# Nanobody variants against a bacterial four helix bundle protein

The target is a four helix bundle protein from bacteria: MSENEKLDNKEFAKILEKRTRTFAVSIIKLSGKLPNTTEGKVIKNQLTKSGTSIGANYREANRARSKADFRSKIKISESEASESQYWLEIILEMKWIKLEEMKIEIEEAGELLAIFTSIGKNLN

The starting nanobody, numbered sequentially rather than by an antibody scheme: EVQLVESGGGLVQAGGSLRLFCAASGFTIRGQEMAWLRQAPGKRREWVALITRLSRTYYADSVKDRFTISRDNAKNTVSLQMNSLKPEDTAIYFCARVKLLGILLWGQGTQVTVSS

Structure prediction before any mutation:
């Protein structure tokens, strides 16, 4: 098993940019299902911001001018994935959206969090 | 013994199609993240296609709309349908088991050669 054969990171980055963009669109659509109450609007705004920021910051990371800048942007994407996960958990506990209708977003938020955590660890 | 075995490679004319298969043994592909990668002569190995645990698919730009990754949990196989093949697609194609976009296991590869 040879993990020492380096993959072309350009294609890896492109795939992850596409994956995070797909998630952002999915989150925007999901946020549209939230109730039009004061508390619902707050969670809608927070989830939409955090869910779309994962990919936005990753895209900036791929254009970083230094290793430190790249790591900083990766940590932001990680943080936004964690925050998105929190808002999705709140939505589920409030029963505003059925689990069946948000299961994909819940699982993907967790996977993106794990991916960005792993990228951050591999920078040392 | 945990193993991935690719098959279905060969020689094909430009514009043609091939279907690659990857048989997994020693583990079940259900709920696994799986990928196809390729390595052309003198080039580094590159990502081609990814299928996530939830069966979402992602593709390199160079193969998008021409290649389709899929899995068959009943047969414990992953496949890559390759259409509109170009000479640039000539490579050894590898099936891989992936975790957090890191490669855990590689197959031995299958050669695809596209003639002009």
């Amino acid at each position: 098993m040879s993990e020492n054969e380096k993959l072309d990171n350009k294609e890896f980055a492109k795939i992850l940019e596409k994956r995070t963009r797909t998630f952002a669109v999915s989150i925007i659509k999901l946020s549209g299902k939230l109730p039009n109450t004061t508390e619902g609007k707050v969670i809608k705004n927070q989830l939409t911001k955090s869910g779309t920021s994962i990919g936005a910051n990753y895209r900036e990371a791929n254009r970083a001018r230094s290793k430190a800048d790249f790591r900083s942007k990766i940590k932001i994407s990680e943080s936004e994935a964690s925050e998105s996960q929190y808002w999705l958990e709140i939505i589920l506990e409030m029963k505003w959206i059925k689990l069946e209708e948000m299961k994909i977003e819940i699982e993907e938020a967790g996977e993106l969090l794990a991916i960005f955590t792993s990228i951050g660890k591999n920078l040392n | 013994e945990v193993q991935l075995v690719e098959s279905g490679g060969g020689l094909v004319q430009a514009g043609g199609s091939l279907r690659l298969f990857c048989a997994a043994s020693g583990f079940t592909i259900r709920g696994q993240e799986m990928a196809w990668l390729r390595q052309a002569p003198g080039k580094r190995r590159e990502w081609v296609a990814l299928i996530t645990r939830l069966s979402r698919t992602y593709y390199a730009d160079s193969v998008k709309d021409r290649f389709t990754i899929s899995r068959d949990n009943a047969k414990n196989t992953v496949s890559l349908q390759m259409n509109s093949l170009k000479p640039e697609d000539t490579a050894i194609y590898f099936c891989a088991r992936v975790k957090l976009l890191g490669i855990l296991l590689w197959g031995q590869g299958t050669q695809v050669t596209v003639s002009s």

Every structure here, like every gain, loss or tie, is computed rather than measured.

## The CDR loops and the target's helices

Q: The template, or best design so far, is the starting nanobody. Its E33 forms a salt bridge with target R19 and lies near target E111, while its L54 rests on target E107. Are the replacements E33R and L54M together harmful or helpful?

A: Very harmful, the prediction suggests. No reliable bound arrangement emerges. Arginine in CDR1 may repel target R19, but its effect cannot be separated from that of methionine in CDR2.

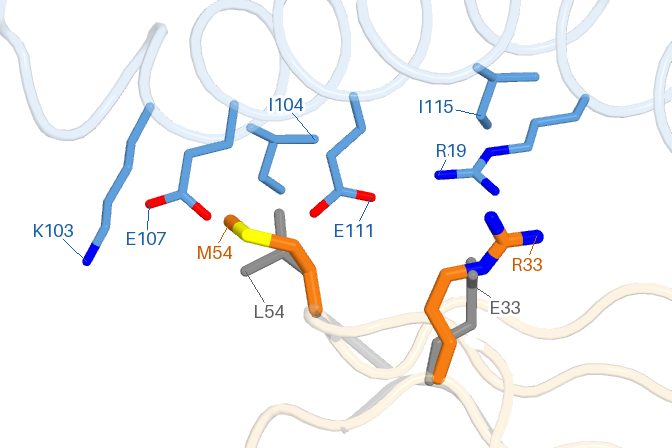
E33R and L54M, overlaid on the template's pose, with old side chains gray, new ones orange, and target residues including R19, E107 and E111 blue. Only one of the repeated predictions is pictured each time, with dashes for its possible hydrogen bonds; the text counts only contacts that most of the models share.

Q: In the binder's CDR3, L100 touches target A114 and L101 touches target F12. Is L100F with L101N bad news for binding?

A: No, it is predicted to be neither good nor bad. The pose shifts: F100 meets target I115 and S118, while N101 only grazes target N9, F12 and N122. Binder T52 gains contact with target R19, but binder R44 nears the similarly charged target K10. Gains and losses may cancel, and the template stays.

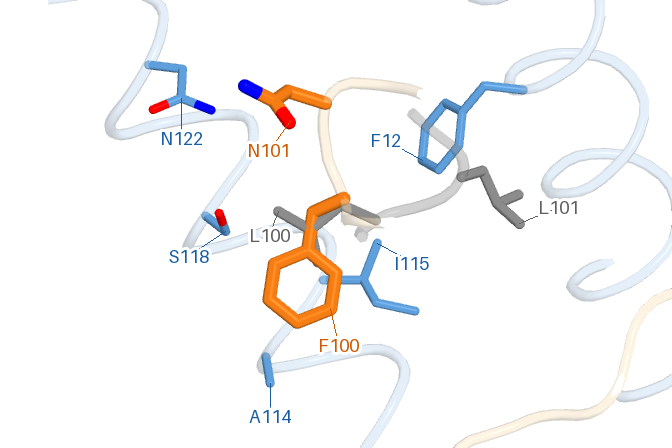
L100F and L101N near target F12, I115 and S118, with the old binder overlaid on the new pose.

Q: Binder E33 pairs with target R19, close to target E111. Where does the E33K variant land relative to the template?

A: Far below it in predicted binding, with no dependable pose. This replacement stands alone, so the likely lesson is that a positive side chain is unwelcome beside target R19, even with a glutamate nearby.

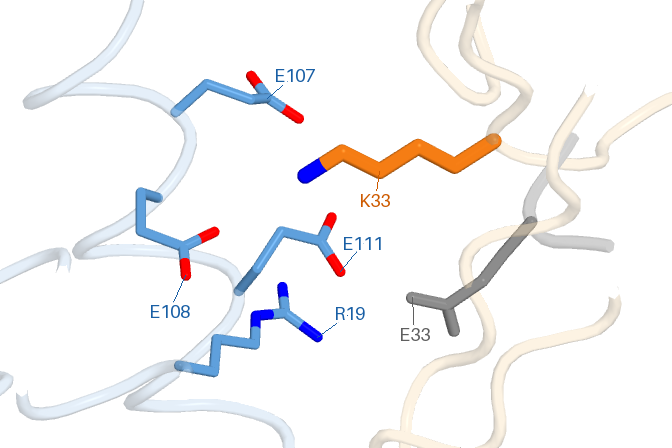
E33K with target R19, E107, E108 and E111.

Q: Binder Y58, in CDR2, lies against target K18 and R19. Which binds more tightly, the Y58W variant or the template?

A: The template, by a wide predicted margin. The variant cannot be placed on the target with confidence. A single ring can lie along the carbon stems of lysine and arginine, but tryptophan's double ring may be too bulky here.

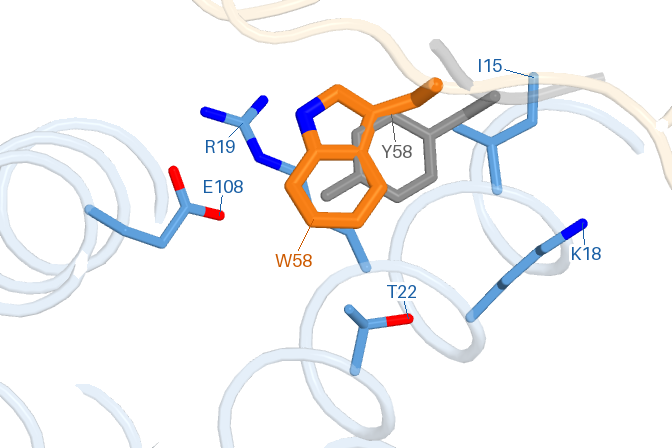
Y58W with target I15, K18, R19 and T22.

Q: Binder Y58 contacts target K18 and R19, and I103 in CDR3 contacts target L7. What's the binding verdict on Y58F with I103P?

A: Indifferent: no real change is predicted, and neither replacement is kept. F58 sits against target R19 and T22, P103 has no lasting contact, and binder R45 loses its salt bridge to target E5. The tyrosine hydroxyl seems dispensable, although the replacements could mask each other's effects.

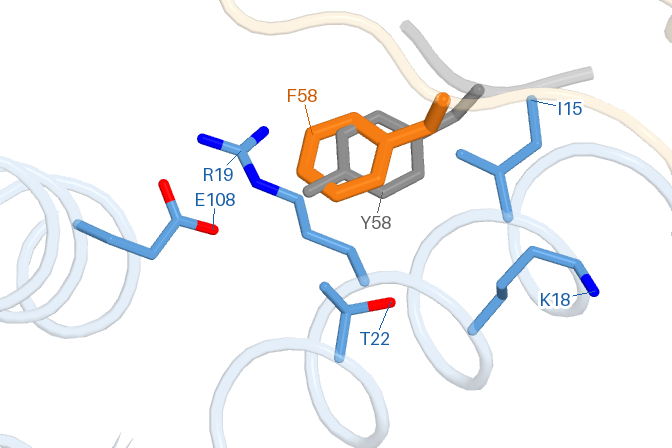
Y58F with target K18, R19 and T22.

Q: Binder L101 leans on target F12. Which label fits L101Y: beneficial, detrimental or neutral?

A: Neutral, as modelled, so the template stands. Tyrosine also leans on target F12, and binder L50 gains contact with target I15. The ring probably does much the same job as leucine.

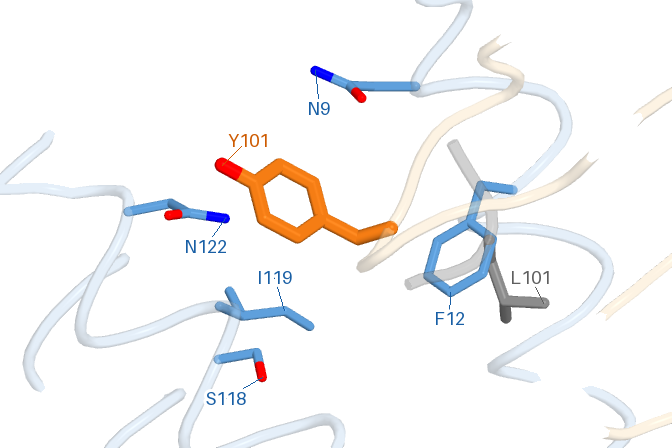
L101Y near target F12, S118 and N122, with the old binder overlaid on the new pose.

Q: Binder L101 and I103 make hydrophobic contacts with target F12 and L7, respectively. Does L101D with I103V harm or help?

A: It helps predicted binding, and this variant becomes the template. In a shifted pose, D101 meets target S118 and N122, hydrogen bonding to the latter, while V103 only brushes target E5, K6 and L7. In the binder's framework, W47 trades target L7 for K18, R45 loses its bridge to target E5, and E46 is no longer near the like charge of target E11. Aspartate plausibly suits its polar neighbors, but the gain belongs to the pair.

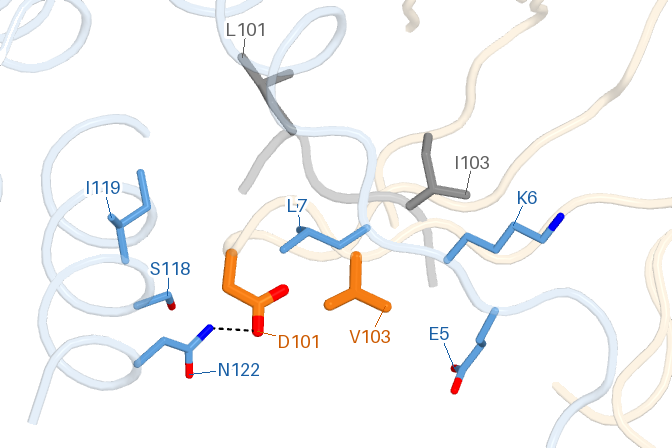
L101D and I103V near target L7, S118 and N122, with the old binder overlaid on the new pose.

## CDR2 and the acidic patch

Q: Binder R56 lies against target I104 and forms a salt bridge with target E107. May I ask whether R56N is bad news for binding?

A: Yes, predicted binding is much weaker. N56 merely skims target E108. In CDR3, L100 leaves target A114, and D101 gives up target S118 and its hydrogen bond, touching target F12 instead. Binder R45 regains its bridge to target E5. Short, neutral asparagine probably cannot hold the pose as arginine does.

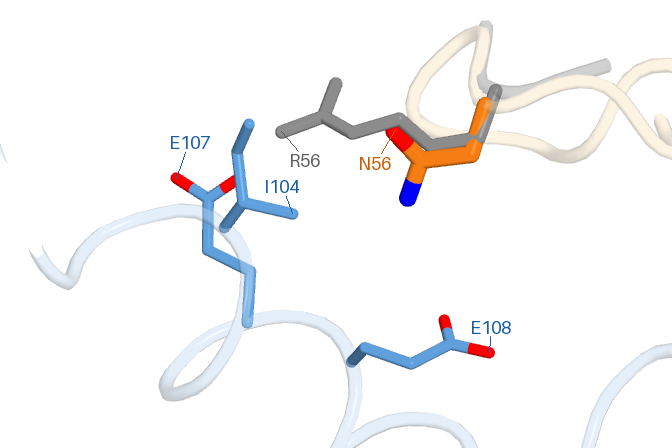
R56N with target I104, E107 and E108.

Q: Binder L54 now touches target E107 and E111. Where does the L54I variant stand against the template?

A: Below it, by prediction. I54 keeps target E107 but loses E111. Isoleucine branches closer to the backbone than leucine, so its shape may be less able to span both residues.

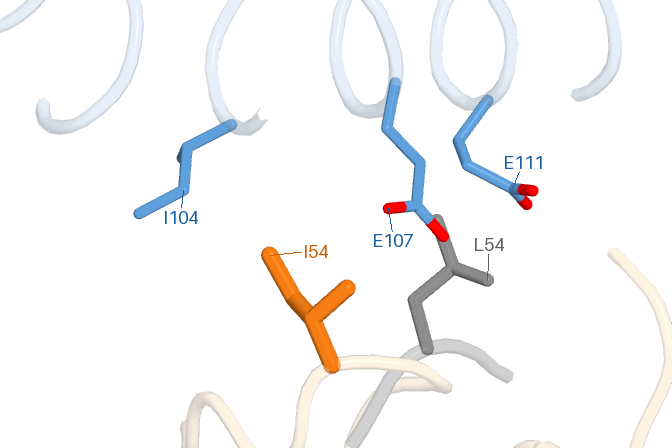
L54I with target I104, E107 and E111.

Q: Binder R56 reaches across target I104 and pairs with target E107. Compare the R56E variant with the template: which binds more tightly?

A: The template is expected to, by far. The variant finds no convincing pose. Glutamate removes the salt bridge and probably repels target E107. Together with R56N, this points to a need for a long, positive side chain.

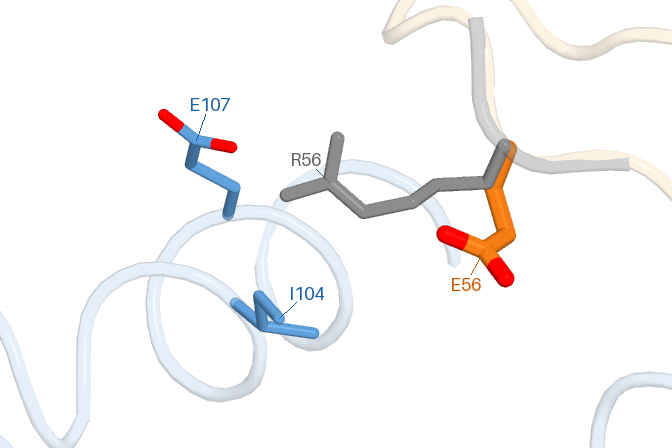
R56E, overlaid on the template's pose, with target I104 and E107.

## CDR3 and the two ends of the target chain

Q: Binder D101 contacts target S118 and hydrogen bonds to target N122. What's the verdict on D101S?

A: Unfavorable: weaker predicted binding. S101 rests on target F12 instead, and binder L100 loses target A114. Serine is polar but may be too short to keep the hydrogen bond. This single replacement indicates that aspartate itself contributes to the template.

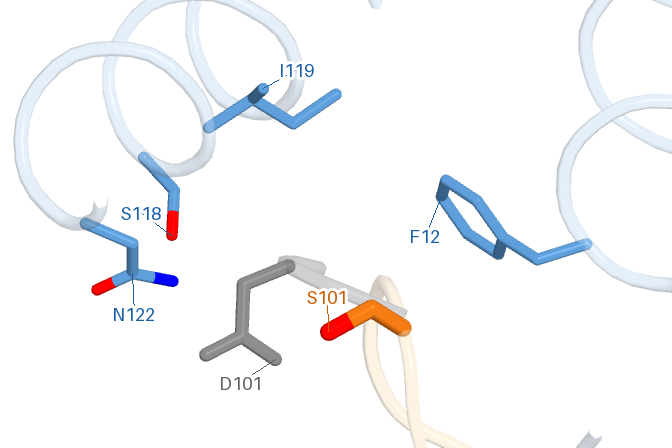
D101S with target F12, S118 and N122.

Q: Binder D101 sits against target S118 and N122. Is D101K best labelled beneficial, detrimental or neutral?

A: Strongly detrimental in the prediction. K101 lies along target F12 and I119, the hydrogen bond is gone, and binder W47 loses target K18. Lysine's long, positive side chain cannot accept a hydrogen bond, which may make it a poor substitute.

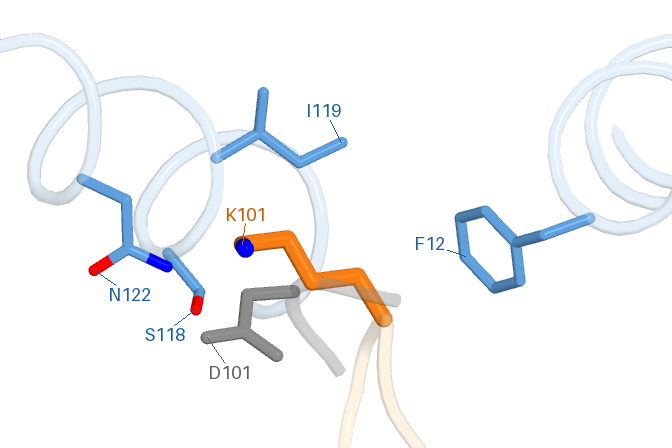
D101K with target F12, I119 and N122.

Q: The backbone of binder L104 hydrogen bonds to the backbone of target K6. Is L104M harmful or helpful?

A: Helpful, according to the prediction, and M104 joins the template. In place of the backbone bond, it makes contact with target F12. Flexible, unbranched methionine may fit against that aromatic ring more easily than leucine.

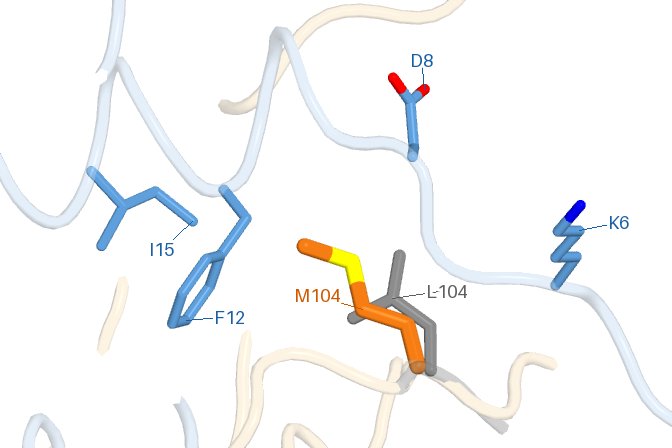
L104M with target K6, F12 and I15.

Q: Binder L105 touches N4, in a loop of the target. Would L105H be bad news for binding?

A: No, computed binding is about the same, and leucine stays. H105 has only glancing contact with target N4 and E5, while binder W106 picks up target N4. The neighbor may make up for what is lost.

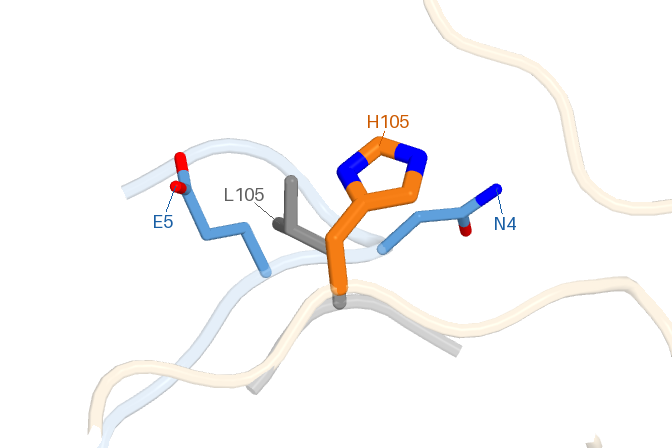
L105H with target N4 and E5.

Q: Binder K99 just grazes target F12, and D101 contacts target S118 and hydrogen bonds to target N122. Where does K99Y with D101Y land relative to the template?

A: Far below it, as computed. Y99 finds no stable partner, and Y101 keeps both neighbors but lacks the hydrogen bond. Binder M104 and L105 also let go of target F12 and N4. Two large rings may distort CDR3, though neither can be blamed alone.

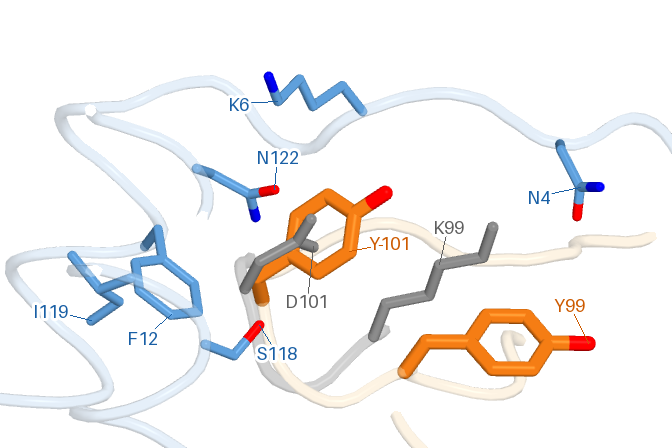
K99Y and D101Y with target N4, F12, S118 and N122.

## Around target R19

Q: Binder E33 forms a salt bridge with target R19, near the like charge of target E111. Which binds more tightly, the E33M variant or the template?

A: The variant is predicted to, and it becomes the template. M33 scarcely reaches target R19, and binder Y58 loses a hydrogen bond to target E108, so new contacts do not explain the gain. A neutral side chain may avoid both glutamate's repulsion from target E111 and the repulsion of lysine or arginine from target R19.

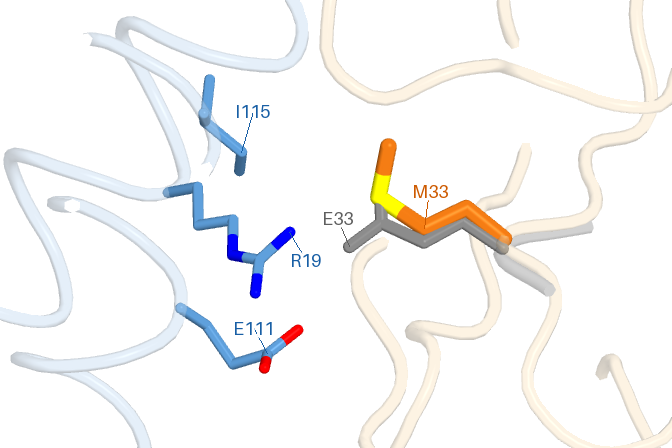
E33M with target R19, E111 and I115.

Q: Binder Y58 now rests on target R19 and T22. What's the binding verdict on Y58R?

A: Unfavorable: much weaker predicted binding, with no trustworthy pose. Arginine removes the ring and would put positive charge beside target R19. Given the tryptophan and phenylalanine variants, this site seems to prefer a single uncharged ring.

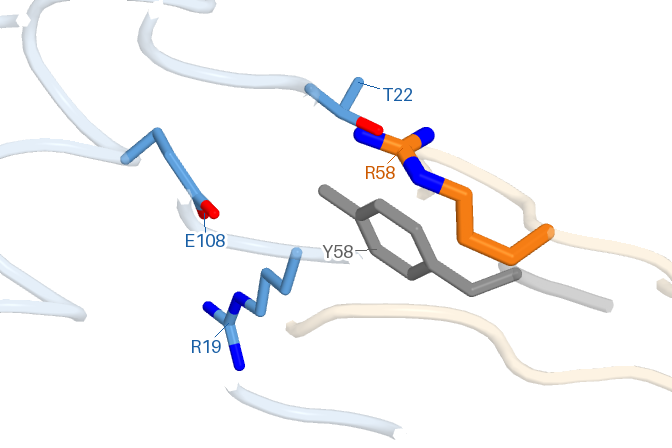
Y58R with target R19, T22 and E108.

## The whole interface

The best design carries E33M, L101D, I103V and L104M. Its interface is confidently modelled, and its predicted binding is far better than that of the starting nanobody.

Its sequence is: EVQLVESGGGLVQAGGSLRLFCAASGFTIRGQMMAWLRQAPGKRREWVALITRLSRTYYADSVKDRFTISRDNAKNTVSLQMNSLKPEDTAIYFCARVKLDGVMLWGQGTQVTVSS

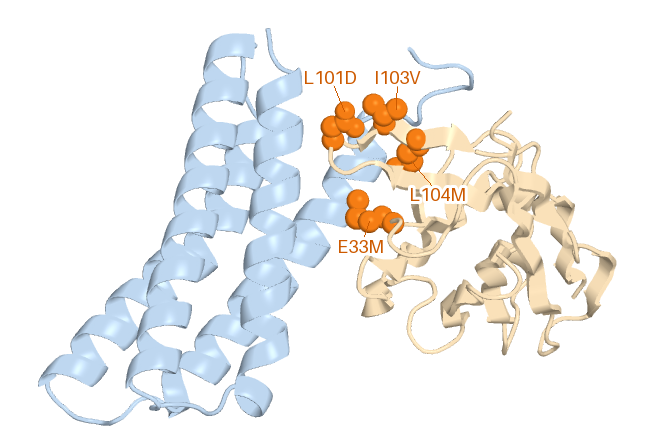
The final complex, with the target pale blue, the binder pale orange, and side chains that differ from the start as orange spheres.

The predictions favor a CDR2 that meets the target's acidic patch with long, positive side chains: binder R56 pairs with target E107, and R53, never varied, with target E111. Leucine suits binder position 54 better than isoleucine, and position 58 favors tyrosine, or possibly phenylalanine, against target R19 and T22. Binder position 33 does best with neutral methionine, even at the cost of a salt bridge.

In CDR3, they favor aspartate at 101 to hydrogen bond with target N122 and methionine at 104 against target F12, with hydrophobic L100 covering target A114 and I115. Binder position 105 appears more forgiving. The framework also takes part, though it is not varied: W47 lies on target E11, I15 and K18, and D61 pairs with target K18.

The binder features to avoid, by these predictions, are positive charge at 33 or 58, tryptophan at 58, a short neutral or acidic residue at 56, serine or lysine at 101, and paired tyrosines at 99 and 101.